Recognition of a heat shock factor-binding 1 family protein by a minibinder

A site that combines an exposed strand, polar loops and a partly hydrophobic helix poses a mixed chemical problem: a partner must satisfy backbone hydrogen bonds, accommodate charges and cover nonpolar side chains, all from one fold. Such a site, on a heat shock factor-binding 1 family protein from Mammaliicoccus sciuri, was the target of a 63-residue minibinder.

Target sequence: MITVYLFDGTPVDVWSEQEMPENSTLIPPTDGLYQPRKFDPETGTWSGATKEEWESSLPVNVEYPTDDTKDKEIDDMKKRIDELERLIQQLLQGTD

Starting binder: SPYLYEFARYVADRLARALGPDWEAYVDPNPIREPDGEIYQGVLRDRREPSRFQYVNVTFRRR

Here is the predicted structure of the unmutated complex.
């Protein structure tokens, strides 16, 4: 199973190159590019948003601390997922 | 990190499931690397209406 990228930057897992979607590439986005990203097949290059542009798109951000205690971190992560599920439903209902 | 990526996928999948059965999550395995953490970028998208989407980040940050 391999990861390929649609020209809009969406990563998709496929079983083989024979199953690659139309308008996709094996070339991963350049490091440090924020969404939205775009691949130009004519030049073989990626472009993307600056951090400032990306923050203006108001992405949902889920933040976890790293590497202090695994067992407690797992419990905290599960509880925060439940709360985020409620928040994301409210956000999308507000945009409908 | 493969461990952090797999957890980021798990989180994004849970969020997509909360939106509905037609919602899918896509997470880039290559994070943005910052001095104090890593940001896994993703998107939740409605399979039936792809213009309905929400960008999602799962961030792992050192304290």
């Amino acid at each position: 199973m391999i990861t390929v990228y649609l020209f809009d930057g969406t990563p998709v897992d496929v079983w083989s190159e024979q199953e690659m979607p139309e308008n996709s590439t094996l070339i991963p986005p350049t490091d440090g590019l924020y969404q939205p990203r775009k691949f130009d097949p004519e030049t073989g290059t990626w472009s993307g948003a600056t951090k400032e542009e990306w923050e203006s798109s108001l992405p949902v951000n889920v933040e976890y601390p790293t590497d202090d205690t695994k067992d407690k971190e797992i419990d905290d992560m599960k509880k925060r997922i439940d709360e985020l599920e409620r928040l994301i439903q409210q956000l999308l209902q507000g945009t409908d | 990190s493969p461990y952090l990526y797999e957890f980021a996928r798990y989180v994004a999948d849970r969020l997509a499931r909360a939106l509905g059965p037609d919602w899918e999550a896509y997470v880039d395995p290559n994070p943005i690397r910052e001095p104090d953490g890593e940001i896994y970028q993703g998107v939740l998208r409605d399979r039936r209406e792809p213009s309905r989407f929400q960008y999602v980040n799962v961030t792992f940050r050192r304290r």

All structures and effects described here came from computation, not experiment. In the starting model, the binder's fourth strand paired with target residues Val60 to Thr66, its helix lay against the target's helix around Ile81, and its third strand met the loop bearing the target's Gln35. Each variant was made by editing the current lead, the best binder up to that point.

1. The predicted effect of Glu38→Met on binding was strongly favorable. Neither side chain at this third-strand position made steady contact with the target. Elsewhere, binder residues Tyr3, Tyr10 and Ala18 gained packing against the target's Ile74, Lys78 and Gln89, while packing on the target's Val12 and hydrogen bonds to its Asp31 and Val60 disappeared. The benefit may have been indirect, through a shift in how the binder sat. This variant became the current lead.

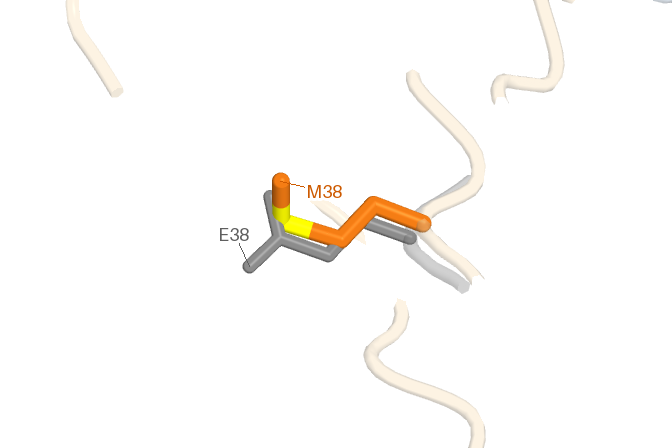
Glu38→Met, with the old side chain gray and the new one orange; target residues, blue in close-ups, are here too distant to be drawn. These views use one predicted model apiece and draw its polar contacts as dashes; a bond that most other predictions lack is treated as absent in the text.

2. For binding to the target, Tyr26→Leu was predicted to be beneficial. On the first strand, leucine covered the target's Thr10 and Pro11 as tyrosine had, although the binder's Tyr3 lost its contact with the target's Ile74. The patch apparently needed no aromatic ring, but the contacts did not explain the gain. The edit was carried forward.

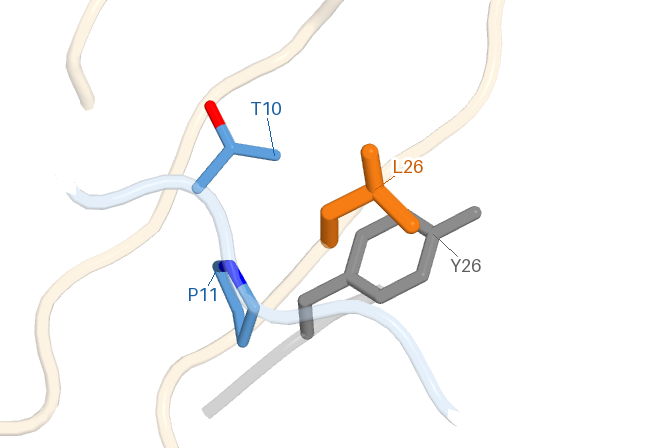
Tyr26→Leu beside target residues Thr10 and Pro11.

3. Once Tyr10→Phe and Pro35→Asp were introduced, the modelled interaction persisted essentially unaltered. In the current lead, Tyr10 of the binder's helix had no stable partner, and phenylalanine only grazed the target's Ile81. Loop position 35 held no lasting contact as either residue. Neither edit was kept.

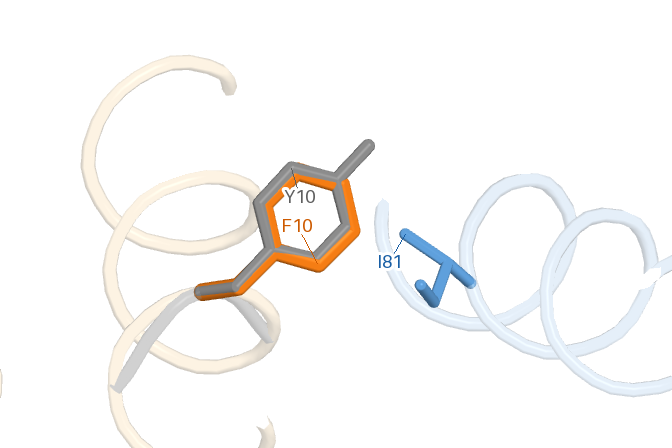
Tyr10→Phe near the target's Ile81, with the old binder laid onto the new pose.

4. The computed effect of Phe7→Leu with Gln41→Asn was severely detrimental, and no reliable bound arrangement emerged. In the current lead, Phe7 on the helix rested against the target's Tyr64, while Gln41 on the third strand hydrogen-bonded to the backbone of the target's Leu33 and Gln35. Leucine lacks the aromatic face and asparagine is a methylene shorter, so either edit could have been responsible. Both were dropped.

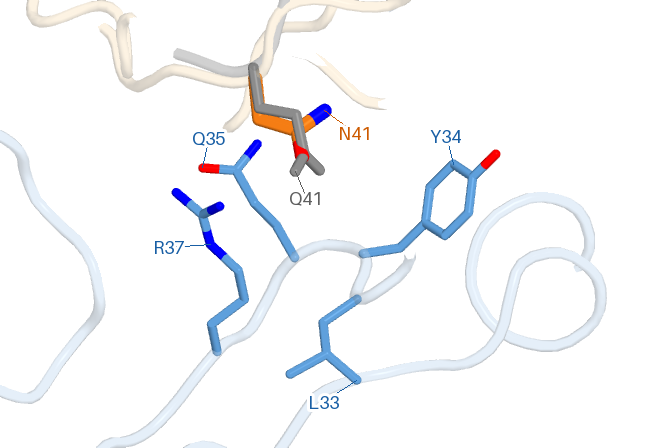
Gln41→Asn laid onto the earlier pose, among target residues Leu33, Tyr34, Gln35 and Arg37.

5. For predicted binding, Tyr10→Phe with Tyr40→Phe was inconsequential. Each edit removed a hydroxyl group. Phe10 settled against the target's Ile81, whereas third-strand position 40 engaged the target with neither ring. The added nonpolar contact brought no evident advantage, and the current lead stood.

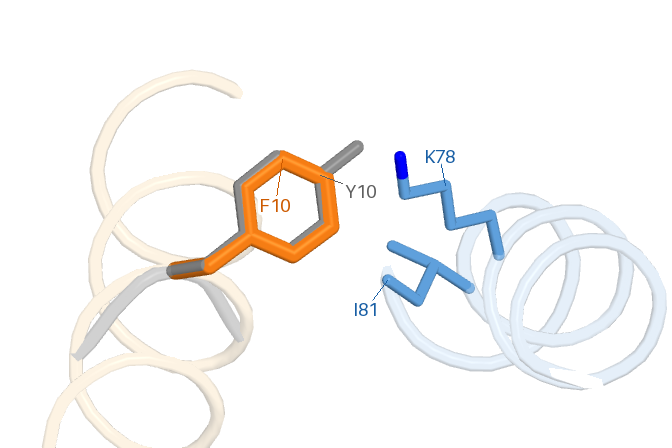
Tyr10→Phe with the target's Lys78 and Ile81, the old binder superimposed on the new pose.

6. Once Phe60→Ile was introduced, the modelled interaction weakened. This fourth-strand phenylalanine had lain against both Tyr64 and Thr66 of the target, but isoleucine reached only Thr66. The salt bridge from the binder's Arg45 to the target's Asp8 also vanished. The broad ring probably spanned a surface that the smaller, branched side chain could not, and Phe60 stayed.

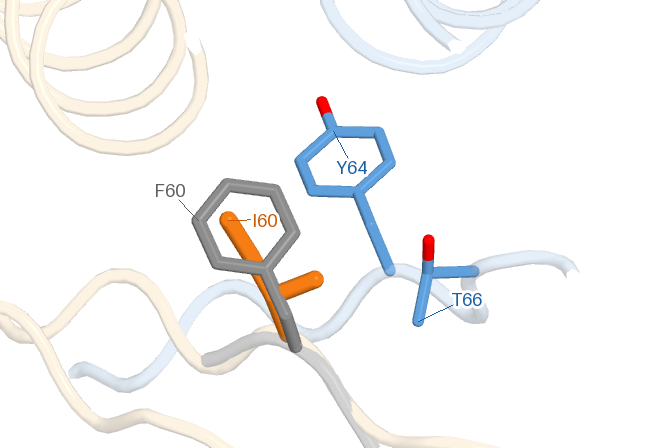
Phe60→Ile with the target's Tyr64 and Thr66, the old binder laid onto the new pose.

7. The effect of Tyr10→Phe alone on predicted binding was neutral. Phenylalanine merely brushed the target's Ile81, where tyrosine had made no steady contact. The hydroxyl thus seemed dispensable, though its removal offered nothing by itself, and the current lead was unchanged.

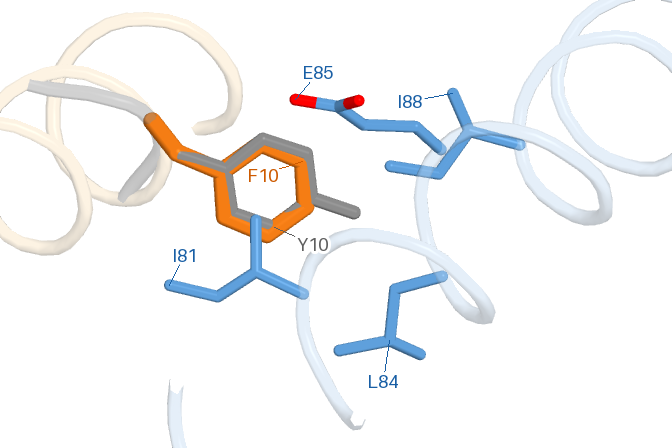
Tyr10→Phe with target residues Ile81, Leu84, Glu85 and Ile88, the old binder laid onto the new pose.

8. For binding to the target, Tyr55→Ser with Asn57→Leu was predicted to be very harmful, and the binder could not be placed with confidence. On the fourth strand, Tyr55 had covered the target's Gln35 and Pro36. Asn57 had hydrogen-bonded to the target's Gln35, leaned on its Trp54 and paired through the backbone with its Val60 and Val62. Loss of the ring, the amide or both may have unsettled this junction of strand and loop. The pair was discarded.

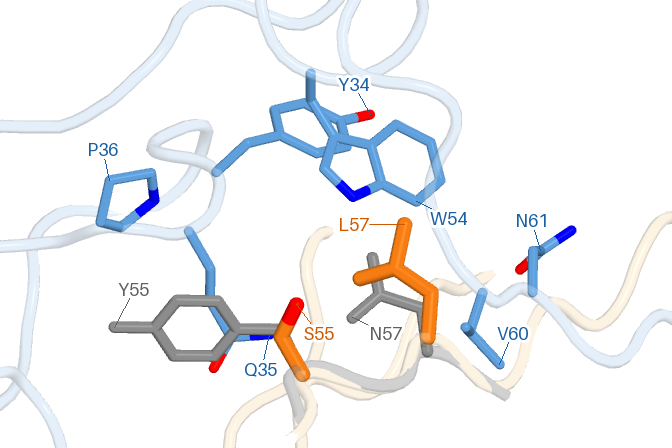
Tyr55→Ser and Asn57→Leu laid onto the earlier pose, with target residues Tyr34, Gln35, Pro36, Trp54, Val60 and Asn61.

9. Once Tyr40→Phe was introduced alone, the computed interaction remained much as before. Neither ring had a steady partner on the target, which suggested why the hydroxyl mattered little. The binder's Arg63 gained packing against the target's Asp67, but the variant was not adopted.

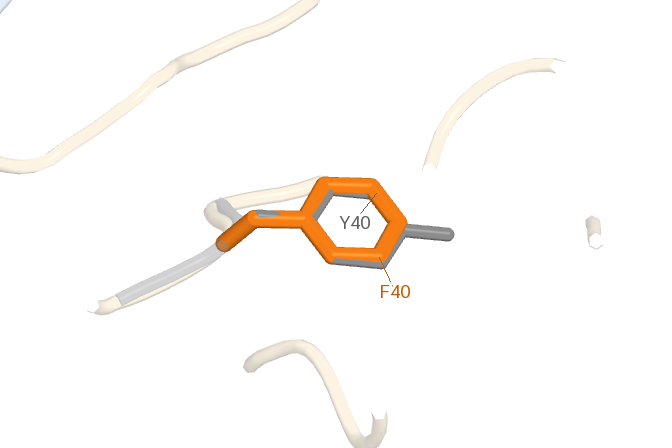
Tyr40→Phe, with the old binder laid onto the new pose and no target residue near enough to draw.

10. The predicted effect of Tyr55→Asn on binding was detrimental. Asparagine still met the target's Gln35 but lost its Pro36, and a new contact between the binder's Arg63 and the target's Asp67 did not compensate. Aromatic rings often stack well on proline, a role that a small amide probably could not fill. Tyr55 was retained.

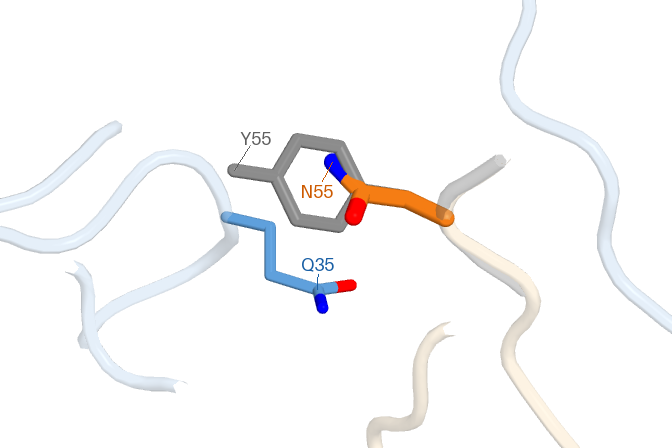
Tyr55→Asn beside the target's Gln35, the old binder superimposed on the new pose.

11. For modelled binding, Val56→Ser was harmful. Both side chains at this fourth-strand position touched the target's Val60. The binder's Ile39 gained packing on the target's Trp54 and its Tyr55 regained a backbone hydrogen bond to the target's Val60, while its Ile32 parted from the target's Gly32. Serine, polar and less inclined to form strands, was plausibly a poorer neighbor for a nonpolar side chain. The edit was set aside.

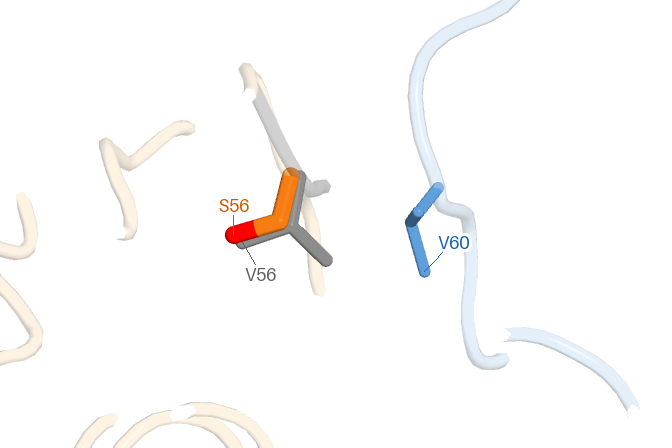
Val56→Ser beside the target's Val60, the old binder laid onto the new pose.

12. Once Arg61→Tyr was introduced, the predicted interaction persisted with little change. This fourth-strand arginine had formed a salt bridge with the target's Glu63 but also lay near its like-charged Lys51. Tyrosine gave up both attraction and repulsion, packed along the target's Glu63, Tyr64 and Pro65, and preserved the backbone hydrogen bonds to its Tyr64 and Thr66. Gains and losses may have cancelled, and the current lead stood.

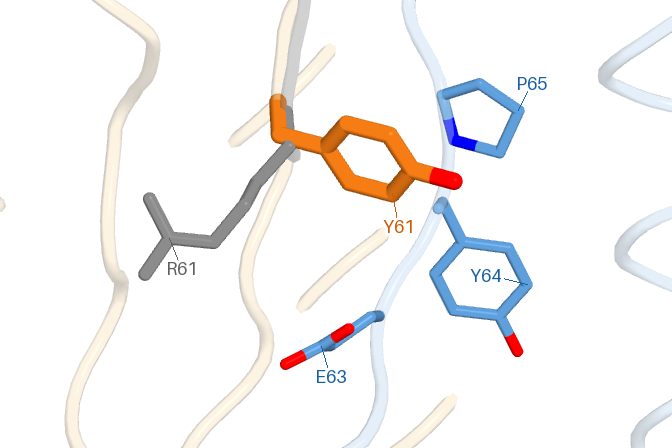
Arg61→Tyr with target residues Glu63, Tyr64 and Pro65, the old binder laid onto the new pose.

13. The computed effect of Val27→Ile with Arg45→Gly was strongly detrimental, leaving no trustworthy model of the complex. Val27 on the first strand had only skimmed the target's Pro11, whereas Arg45 on the third had made a salt bridge to the target's Asp8 and a hydrogen bond to its Thr10. Glycine could supply neither and may have loosened the sheet, but crowding by isoleucine could not be excluded. Neither edit was kept.

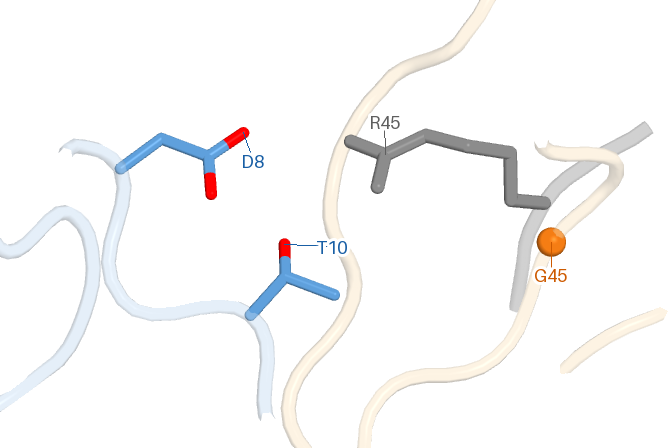
Arg45→Gly laid onto the earlier pose, near the target's Asp8 and Thr10.

14. For binding to the target, Val56→Leu was predicted to be very harmful. The contacts did not show why: leucine still lay against the target's Val60, and the binder's Asn57 gained packing on the target's Asn61. Since both a smaller polar residue and a larger nonpolar one fared worse, the position possibly depended on valine's compact, β-branched shape. Valine remained.

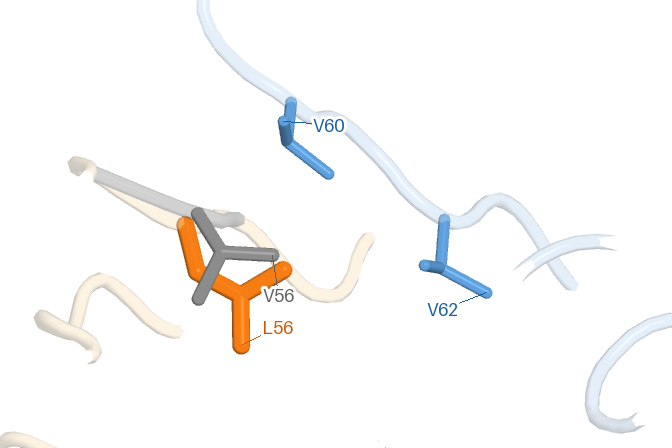
Val56→Leu with the target's Val60 and Val62, the old binder superimposed on the new pose.

15. Once Gly42→Leu was introduced, the predicted interaction weakened sharply, and the binder's placement became uncertain. The backbone of this third-strand glycine had hydrogen-bonded to the target's Gln35. A bulky side chain probably obstructed that close approach or disturbed the binder's own fold, and the edit was rejected.

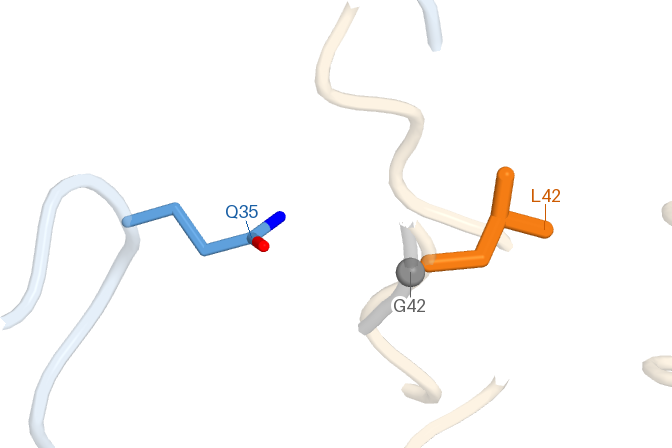
Gly42→Leu laid onto the earlier pose, beside the target's Gln35.

16. The predicted effect of Tyr10→Phe with Ile39→Thr on binding was favorable. Phe10 packed against the target's Ile81, where Tyr10 had lacked a steady contact, while third-strand Thr39 gave up isoleucine's packing on the target's Tyr34. Because Tyr10→Phe alone had been neutral, the gain presumably involved threonine or the combination, but Ile39→Thr was never tried alone and the contacts offered no clear reason. Both edits entered the current lead.

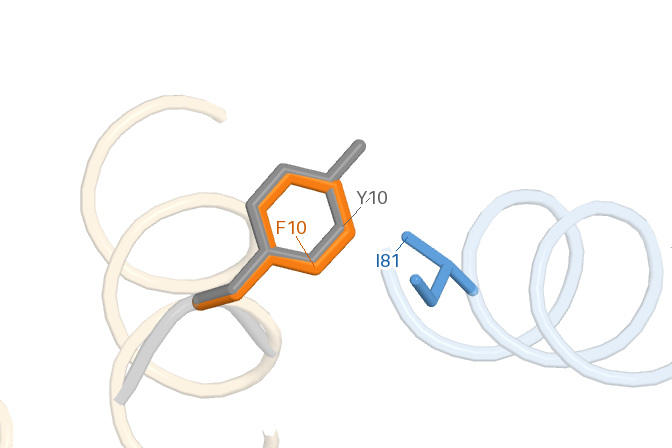
Tyr10→Phe beside the target's Ile81, the old binder laid onto the new pose.

That variant was the best overall. It carried Tyr10→Phe, Tyr26→Leu, Glu38→Met and Ile39→Thr, had a confidently modelled interface, and was predicted to bind far better than the starting design.

Final binder: SPYLYEFARFVADRLARALGPDWEALVDPNPIREPDGMTYQGVLRDRREPSRFQYVNVTFRRR

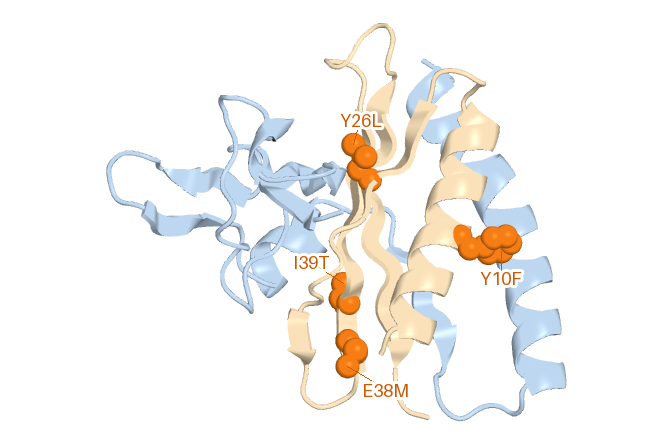
The final complex, with the target pale blue, the binder pale orange and the side chains that differ from the start as orange spheres.

The predictions favored a binder whose residues 57, 59 and 61 paired through the backbone with the target's Val60 to Thr66. Along that strand they preferred an aromatic ring at 55 over the target's Pro36, valine at 56, and phenylalanine at 60 against the target's Tyr64, while 61 accepted arginine or tyrosine. Near the target's Gln35, they favored glycine at binder position 42. The binder's aromatic Phe7, amide-bearing Gln41 and Asn57, and cationic Arg45 also appeared worth preserving, although each was changed only alongside another residue.

On the target's helix, the favored design covered Ile81, Leu84, Ile88 and Leu92 with nonpolar side chains and met Asp82 and Glu85 with its own Arg14, an arrangement left largely unvaried. The predictions argued against shrinking the fourth strand's aromatic residues, placing serine or leucine at 56, or adding bulk at 42. Their gains came at the binder's margins, with leucine at 26, methionine in place of glutamate at 38, and threonine at 39 together with phenylalanine at 10.